The target is a YbjN domain-containing protein from Henriciella mobilis.

Target sequence: MEARPMKSLLIAAGLLALSLSAHAQETIVEYLSDDVVQTAFTENGSSDAQKLSSDGDEPIWAGTIDGYTIYLSGVACDEMNQQCQGLRLISIQNYPSNVTDKAAFLASTNEMFAAVKTASFDDESWMINYYVILNGGVTQQNINELTGIYVDLVETMFDRLSGDAEASE

Starting binder: SDFDVEVEAEQDENGNVKRKIKVERKEGAKNPTMSEIVAIAREVAAKYSGAVAKAVYTALKVIMYLKYIRKQ

This is the structural model for those sequences.
């Protein structure tokens, strides 16, 4: 009986929290904000998202989703970096040790995945880049979903670069 | 360097210690170069840890890239 009242309270509180989350997910977003970013990370299982930038600088957050460090930056920002009408999701990876032609590797990655861009760094690393506009408004749910889809893409890319992904080509 | 890196330890309501990393652009700062990013990461590694330095290094690469494409 004692466990039933505690379980009932936890279930009721959990159901209420889920209902509030669902209503917040229907919120129309036109401008990036800390609340938008924190929600996107939290809804994808992150508890460590933090803003890395100072006020007045181009806004950047980082957090961990499914073991991957995901960067989210504001794009299409006004001169004071207070209103950004877009976001960019970024993940950085090392090149596989067997890659000898980085340009061909990046081109093949771009051919394999829609809506991503790749770039290279001088330190044997590269990035996967996904840009989203907020102009006209999108739901918070859409931002949460596209964040999750981006992480699934990162995971798929990582599996392809490890020995296990070769079998599925 | 053109950037200040601040690392803070923060305790959440559950008692877990989290590190907050802030990267602040100094007055008149320019886009960092890869050499500058490496130098900053070495200073952070000496002052804090290799793990913190890696996080700062990666964040600065993102900043450098974003400034680069903004100029395009």
């Amino acid at each position: 009986m004692e466990a039933r009242p505690m379980k009932s309270l936890l279930i009721a509180a959990g159901l209420l929290a889920l209902s509030l989350s669902a209503h917040a997910q229907e919120t129309i977003v036109e401008y990036l904000s800390d609340d938008v970013v924190q929600t996107a990370f939290t809804e994808n299982g992150s508890s460590d998202a933090q803003k890395l930038s100072s006020d007045g600088d181009e806004p950047i957050w980082a957090g961990t989703i499914d073991g991957y460090t995901i960067y989210l930056s504001g794009v299409a920002c006004d001169e004071m970096n207070q209103q950004c009408q877009g976001l960019r999701l970024i993940s950085i990876q090392n090149y596989p040790s067997n890659v000898t032609d980085k340009a061909a590797f990046l081109a093949s990655t771009n051919e394999m995945f829609a809506a991503v861009k790749t770039a290279s760094f001088d330190d044997e690393s590269w990035m996967i880049n996904y840009y989203v506009i907020l102009n006209g408004g999108v739901t918070q749910q859409n931002i949460n979903e596209l964040t999750g889809i981006y992480v699934d893409l990162v995971e798929t890319m990582f599996d392809r670069l490890s020995g296990d992904a070769e079998a599925s080509e | 360097s053109d950037f200040d890196v601040e690392v803070e330890a923060e305790q959440d309501e559950n008692g877990n210690v989290k590190r907050k990393i802030k990267v602040e652009r100094k007055e008149g700062a320019k886009n960092p170069t890869m050499s500058e990013i490496v130098a900053i990461a070495r200073e952070v590694a000496a002052k804090y840890s290799g793990a913190v330095a890696k996080a700062v290094y990666t964040a600065l690469k993102v900043i450098m890239y974003l400034k680069y494409i903004r100029k395009q």

Every structure and effect here is predicted, and none rests on a binding measurement.

The first mutant is I63→R + L66→M, in the binder's second helix. I63 grazes the target's I60, and L66 rests against its S73 and I90. Predicted affinity moves downward, and the model cannot place the binder reliably. A long, charged arginine may be unwelcome beside a hydrophobic patch.

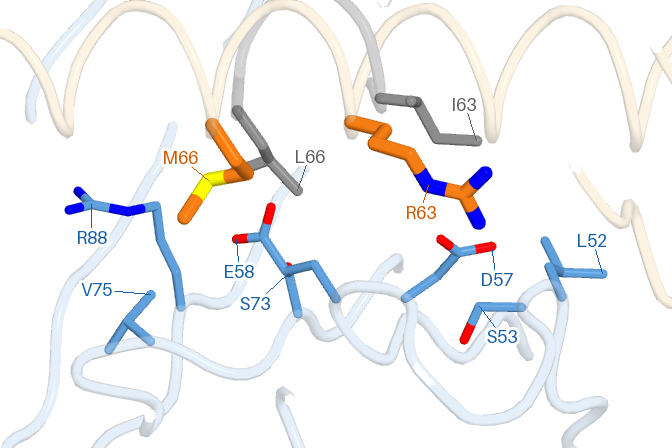
I63→R + L66→M near target E58, S73 and V75, with old side chains gray, new ones orange and target residues blue. The close-ups each come from a single predicted structure, whose polar contacts are dashed; the text goes by what most predictions agree on, which may be fewer bonds.

Next comes K22→P + Y57→F + M64→R. K22, on the binder's second strand, brushes target residues K51 to S53, while Y57 hydrogen-bonds to target D123 and M64 leans on target F121. Predicted affinity is compromised, and no dependable arrangement emerges. Proline generally disrupts strands and phenylalanine lacks tyrosine's hydroxyl, so either could contribute.

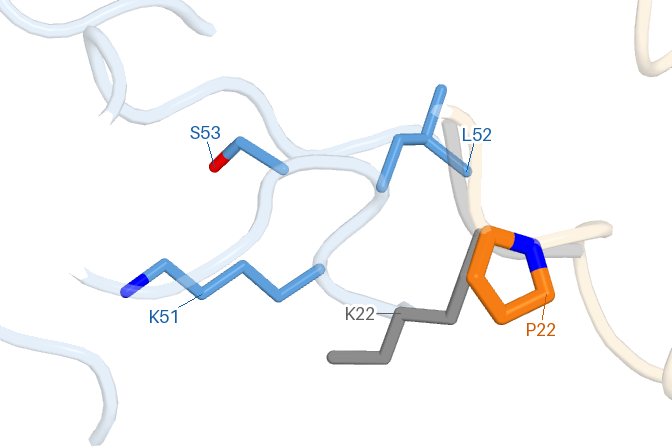
K22→P laid onto the earlier pose, beside target K51, L52 and S53.

The binder is altered by E24→V + V62→A. E24 skims the target's S54 and D57, and V62 sits against its I60, Y71 and I90. The modelled grip loosens, leaving the placement uncertain. Alanine probably underfills that hydrophobic site.

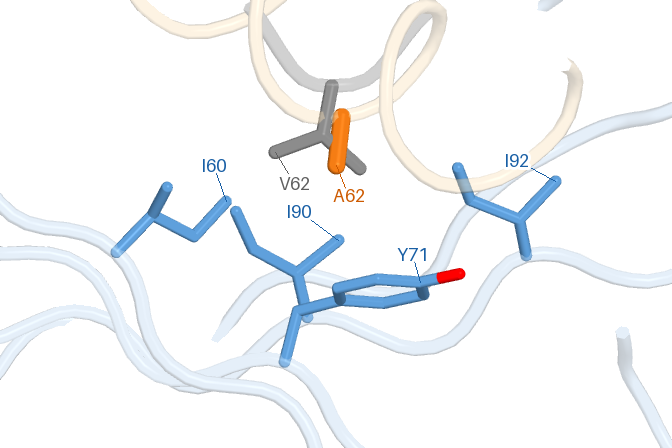
V62→A among target I60, Y71, I90 and I92.

In R19→Q + T58→N + K67→R, the outgoing R19 and K67 lie at the fringe of target Q50 and E58, respectively, and T58 lies against target Y71 and I92. This mutant should bind more avidly, and it becomes the running best. Q19 and N58 keep their predecessors' contacts, while R67 forms a salt bridge with target E58. That charge pair is a plausible source of the gain, though no mutant isolates it.

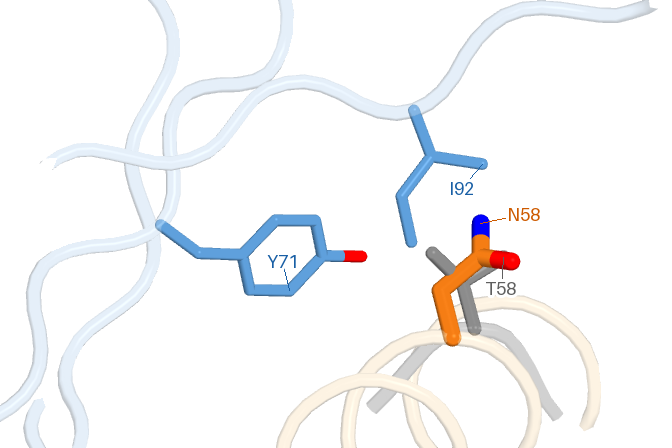
T58→N beside target Y71 and I92.

Y57→F + N58→W + K61→L replaces Y57, which bonds to target D123, and N58, which touches target Y71 and I92. It also removes K61, which lies along the target's I92 and F121, salt-bridges its D123 and hydrogen-bonds to its S125. The mutant is predicted to underperform the running best by a wide margin, with no trustworthy pose. Stripping away polar partners of D123 is a likely cost, and tryptophan may add crowding.

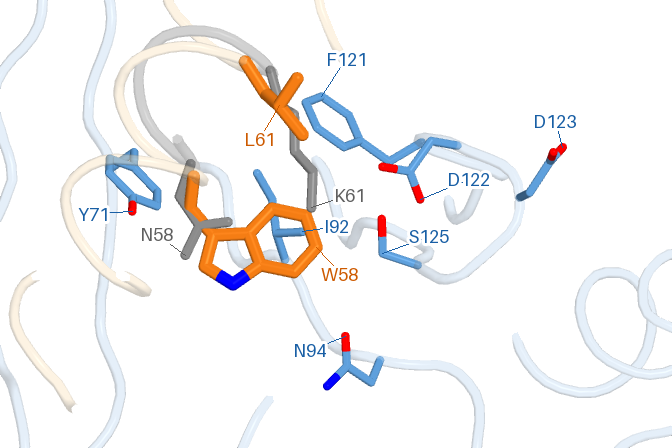
N58→W + K61→L near target Y71, I92, F121 and D123.

Under E24→D + A55→G + K61→R, the binder changes its contact with target S54, a faint touch on target Y71 and the lysine bridging to target D123. Computed affinity moves downward, and the docking is unresolved. Arginine keeps the charge but may fit differently, and glycine tends to destabilize helices.

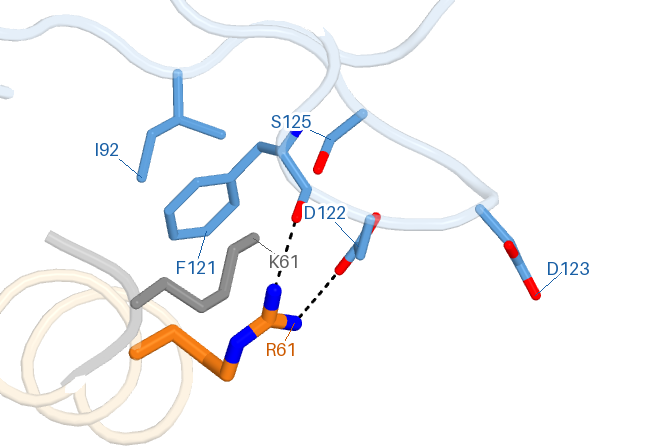
K61→R beside target F121, D123 and S125.

E24→D + R25→Q + K61→N revisits the S54 and D123 contacts and adds R25, which has a backbone hydrogen bond with target D57. Predicted affinity is severely compromised, and the complex is poorly defined. Asparagine has neither lysine's reach nor its charge, which could explain much of the loss.

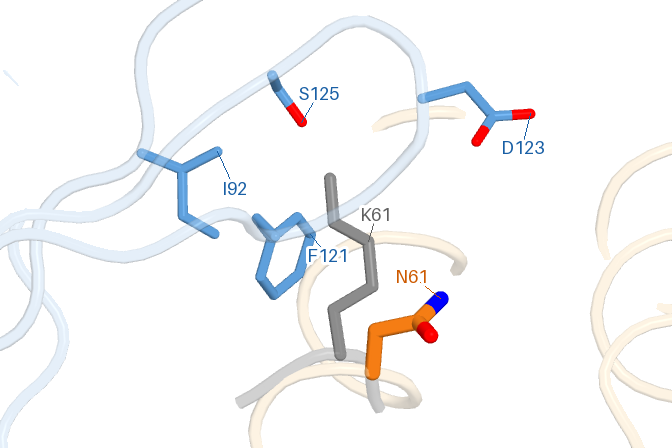
K61→N beside target I92, D123 and S125.

I21→L + K22→R alters the second strand. I21 makes a backbone hydrogen bond with target Q50, and K22 bonds to the backbone of target K51 and S53. The predicted grip loosens. L21 keeps its bond, but R22 only grazes target L52 and S54, and R25 loses its bond to target D57. The strand seems less securely fastened.

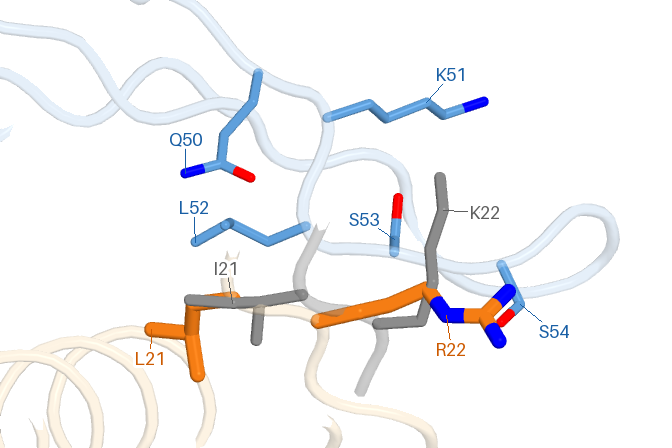
I21→L + K22→R along target Q50 to S54.

With K20→R + K22→F + Y65→H, the binder changes a light touch on target Q50 and K22's bonds to the target backbone. The third residue, Y65, covers the target's A119, F121 and M127 and hydrogen-bonds to its N129. This mutant should bind far less avidly than the running best, and it finds no convincing position. Histidine probably covers that patch poorly, and phenylalanine cannot make lysine's hydrogen bonds.

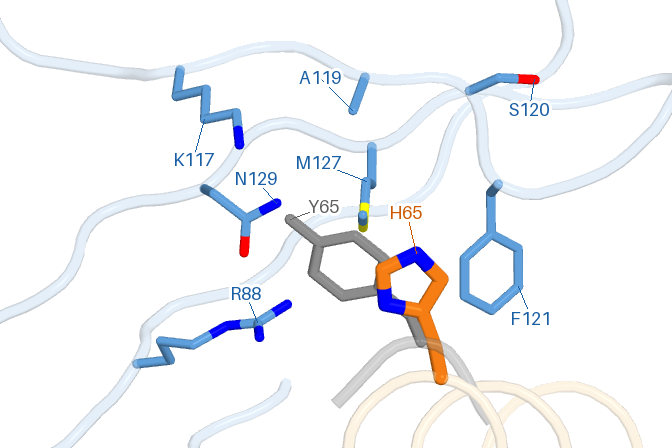
Y65→H near target A119, F121, M127 and N129.

V23→M + K61→R + V62→Y involves V23, paired backbone to backbone with target L52, along with the lysine at target D123 and the valine against target I60, Y71 and I90. It underperforms the running best in the prediction, and its placement is doubtful. Since alanine at 62 also appeared in a weaker mutant, the site may want something close to valine's size.

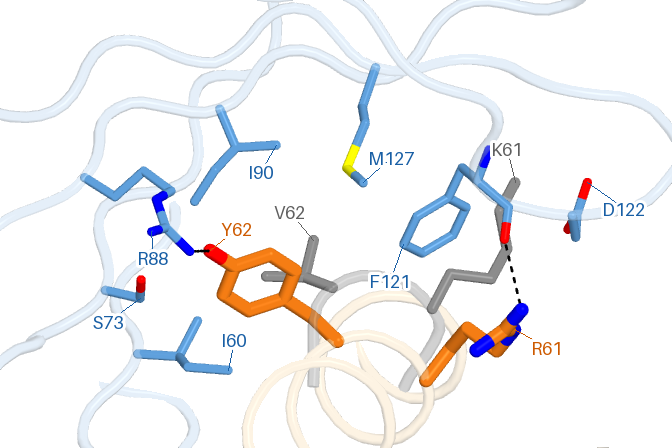
K61→R + V62→Y near target I60, I90 and F121.

In A59→Q + K61→T + Y65→F, A59 has only glancing contact with target L52, I60 and Y71, while K61 and Y65 flank target F121. Predicted affinity moves sharply downward, without a settled pose. Threonine cannot form the salt bridge to target D123, nor phenylalanine the hydrogen bond to target N129, and both losses may matter.

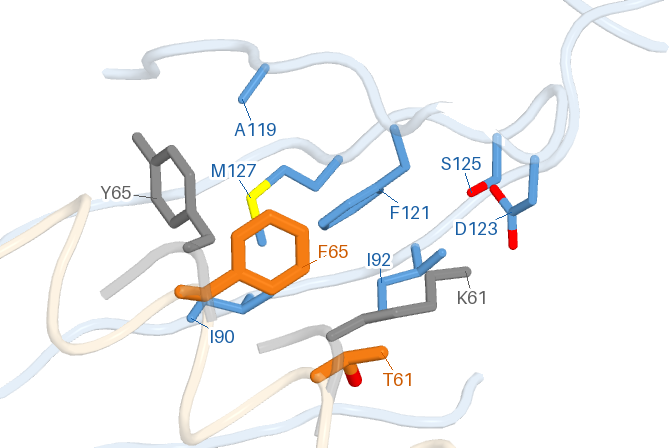
K61→T + Y65→F laid onto the earlier pose, near target F121, D123 and M127.

V62→M + R67→N swaps the valine facing target I60, Y71 and I90 and the arginine paired with target E58. Predicted affinity is compromised, and the model is unsure where the binder sits. Methionine may be too long for the site, and asparagine gives up the charge pair.

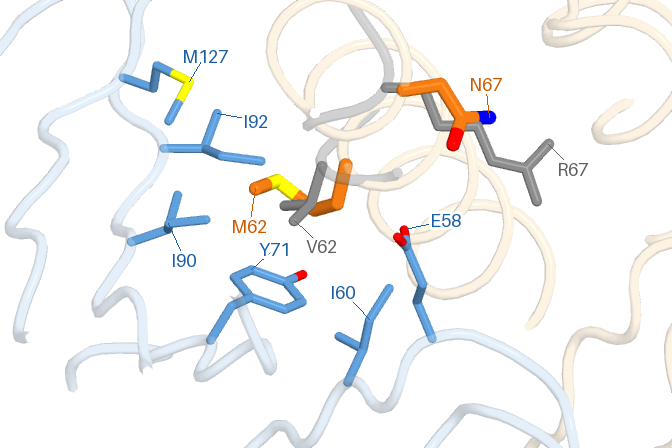
V62→M + R67→N near target E58, I60, Y71 and I90.

The binder is next altered by E24→L + N58→H, at its contacts with target S54 and with target Y71 and I92. Its modelled grip stays about as it was, so neither change is kept. H58 holds the same contacts, L24 only brushes S54, and R25 trades its backbone bond with target D57 for a salt bridge. Position 58 appears to accept several modest polar side chains.

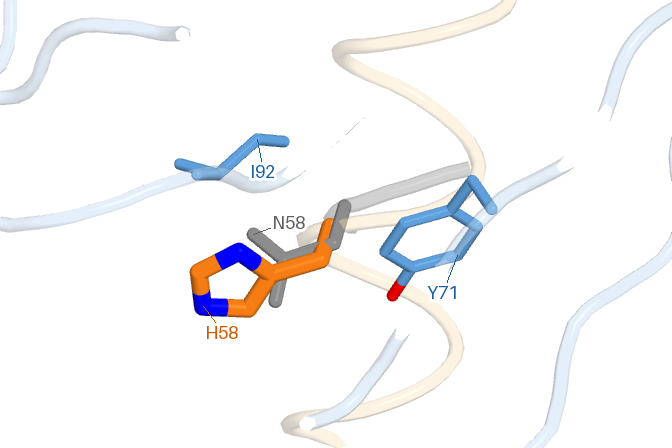
N58→H beside target Y71 and I92.

M64→Q + L66→I + I69→F changes the helix where M64 meets target F121, L66 meets target I90, and I69 skims target R88 and K117. The mutant should bind about as avidly as the running best, which stays in place. Q64 has no stable partner, I66 reaches target I60 and S73, and F69 remains peripheral. Y65 leaves target A119 and F121 for R88, so gains and losses may cancel.

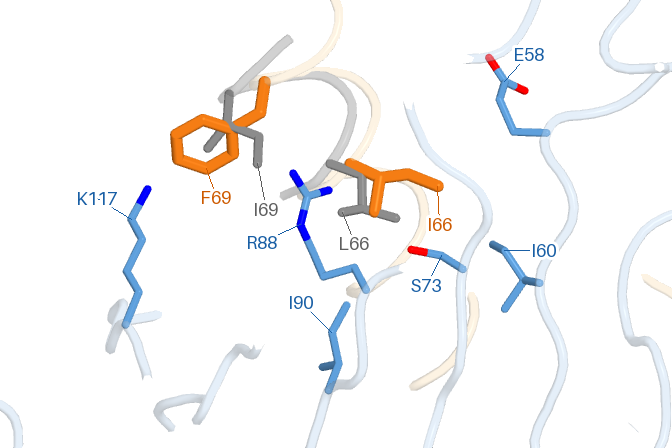
L66→I + I69→F near target I60, S73, R88 and K117.

K61→R + Y65→F makes conservative swaps at the residues bonded to target D123 and N129, respectively. The mutant is predicted to fall far short of the running best, and no credible pose is found. Other mutants carrying R61 lost less, which hints that the tyrosine's hydroxyl matters, although their accompanying changes differ.

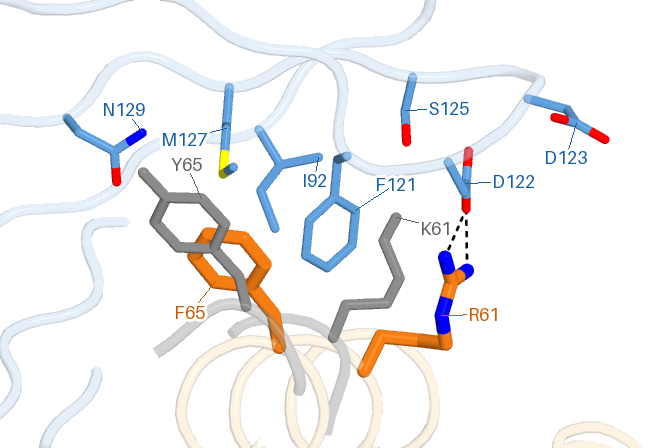
K61→R + Y65→F near target F121, D123, M127 and N129.

I63→V + L66→V shortens I63, which now has no consistent target contact, and L66, which touches target I90. Predicted affinity moves strongly upward, making this the running best. V63 meets target I60, V66 meets target S73, and the binder shifts. Its strand slides, so V17 and K20 bond to target Q50 and K51, and I21 takes over the pairing with target L52. Smaller side chains may let the helix settle more snugly, though the credit belongs to the pair.

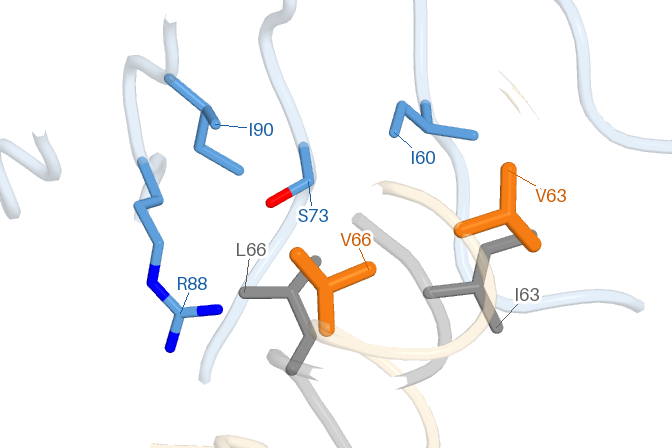
I63→V + L66→V near target I60, S73, R88 and I90.

The best design overall carries R19→Q + T58→N + I63→V + L66→V + K67→R and is predicted to bind far better than the start, with a confidently modelled interface.

Final binder: SDFDVEVEAEQDENGNVKQKIKVERKEGAKNPTMSEIVAIAREVAAKYSGAVAKAVYNALKVVMYVRYIRKQ

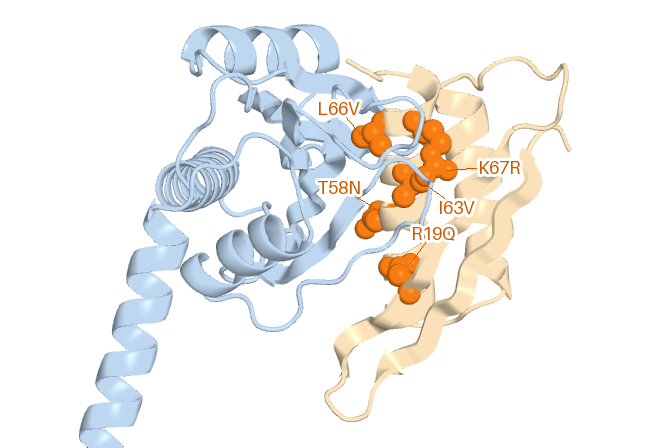
The final complex, with the target pale blue, the binder pale orange and changed side chains as orange spheres.

The predictions favor a helix lying across the target's sheet with compact hydrophobic side chains. Valines at binder positions 62, 63 and 66 together cover the target's I60, Y71, S73, I90 and I92. Binder K61 and Y57 supply a positive charge and a hydroxyl for target D123, and Y65 lays its ring on target A119 and M127. Alongside, the binder needs a strand that hydrogen-bonds with target Q50 to L52. A positive residue near target E58 also seems useful, a role that passes from R67 to K71 in the final pose.

The predictions argue against replacing binder K61 or Y65, even conservatively, against resizing V62, and against proline in the pairing strand. Binder positions 58, 64 and 69 look more forgiving. Because every mutant combines changes, these preferences for individual positions remain inferences.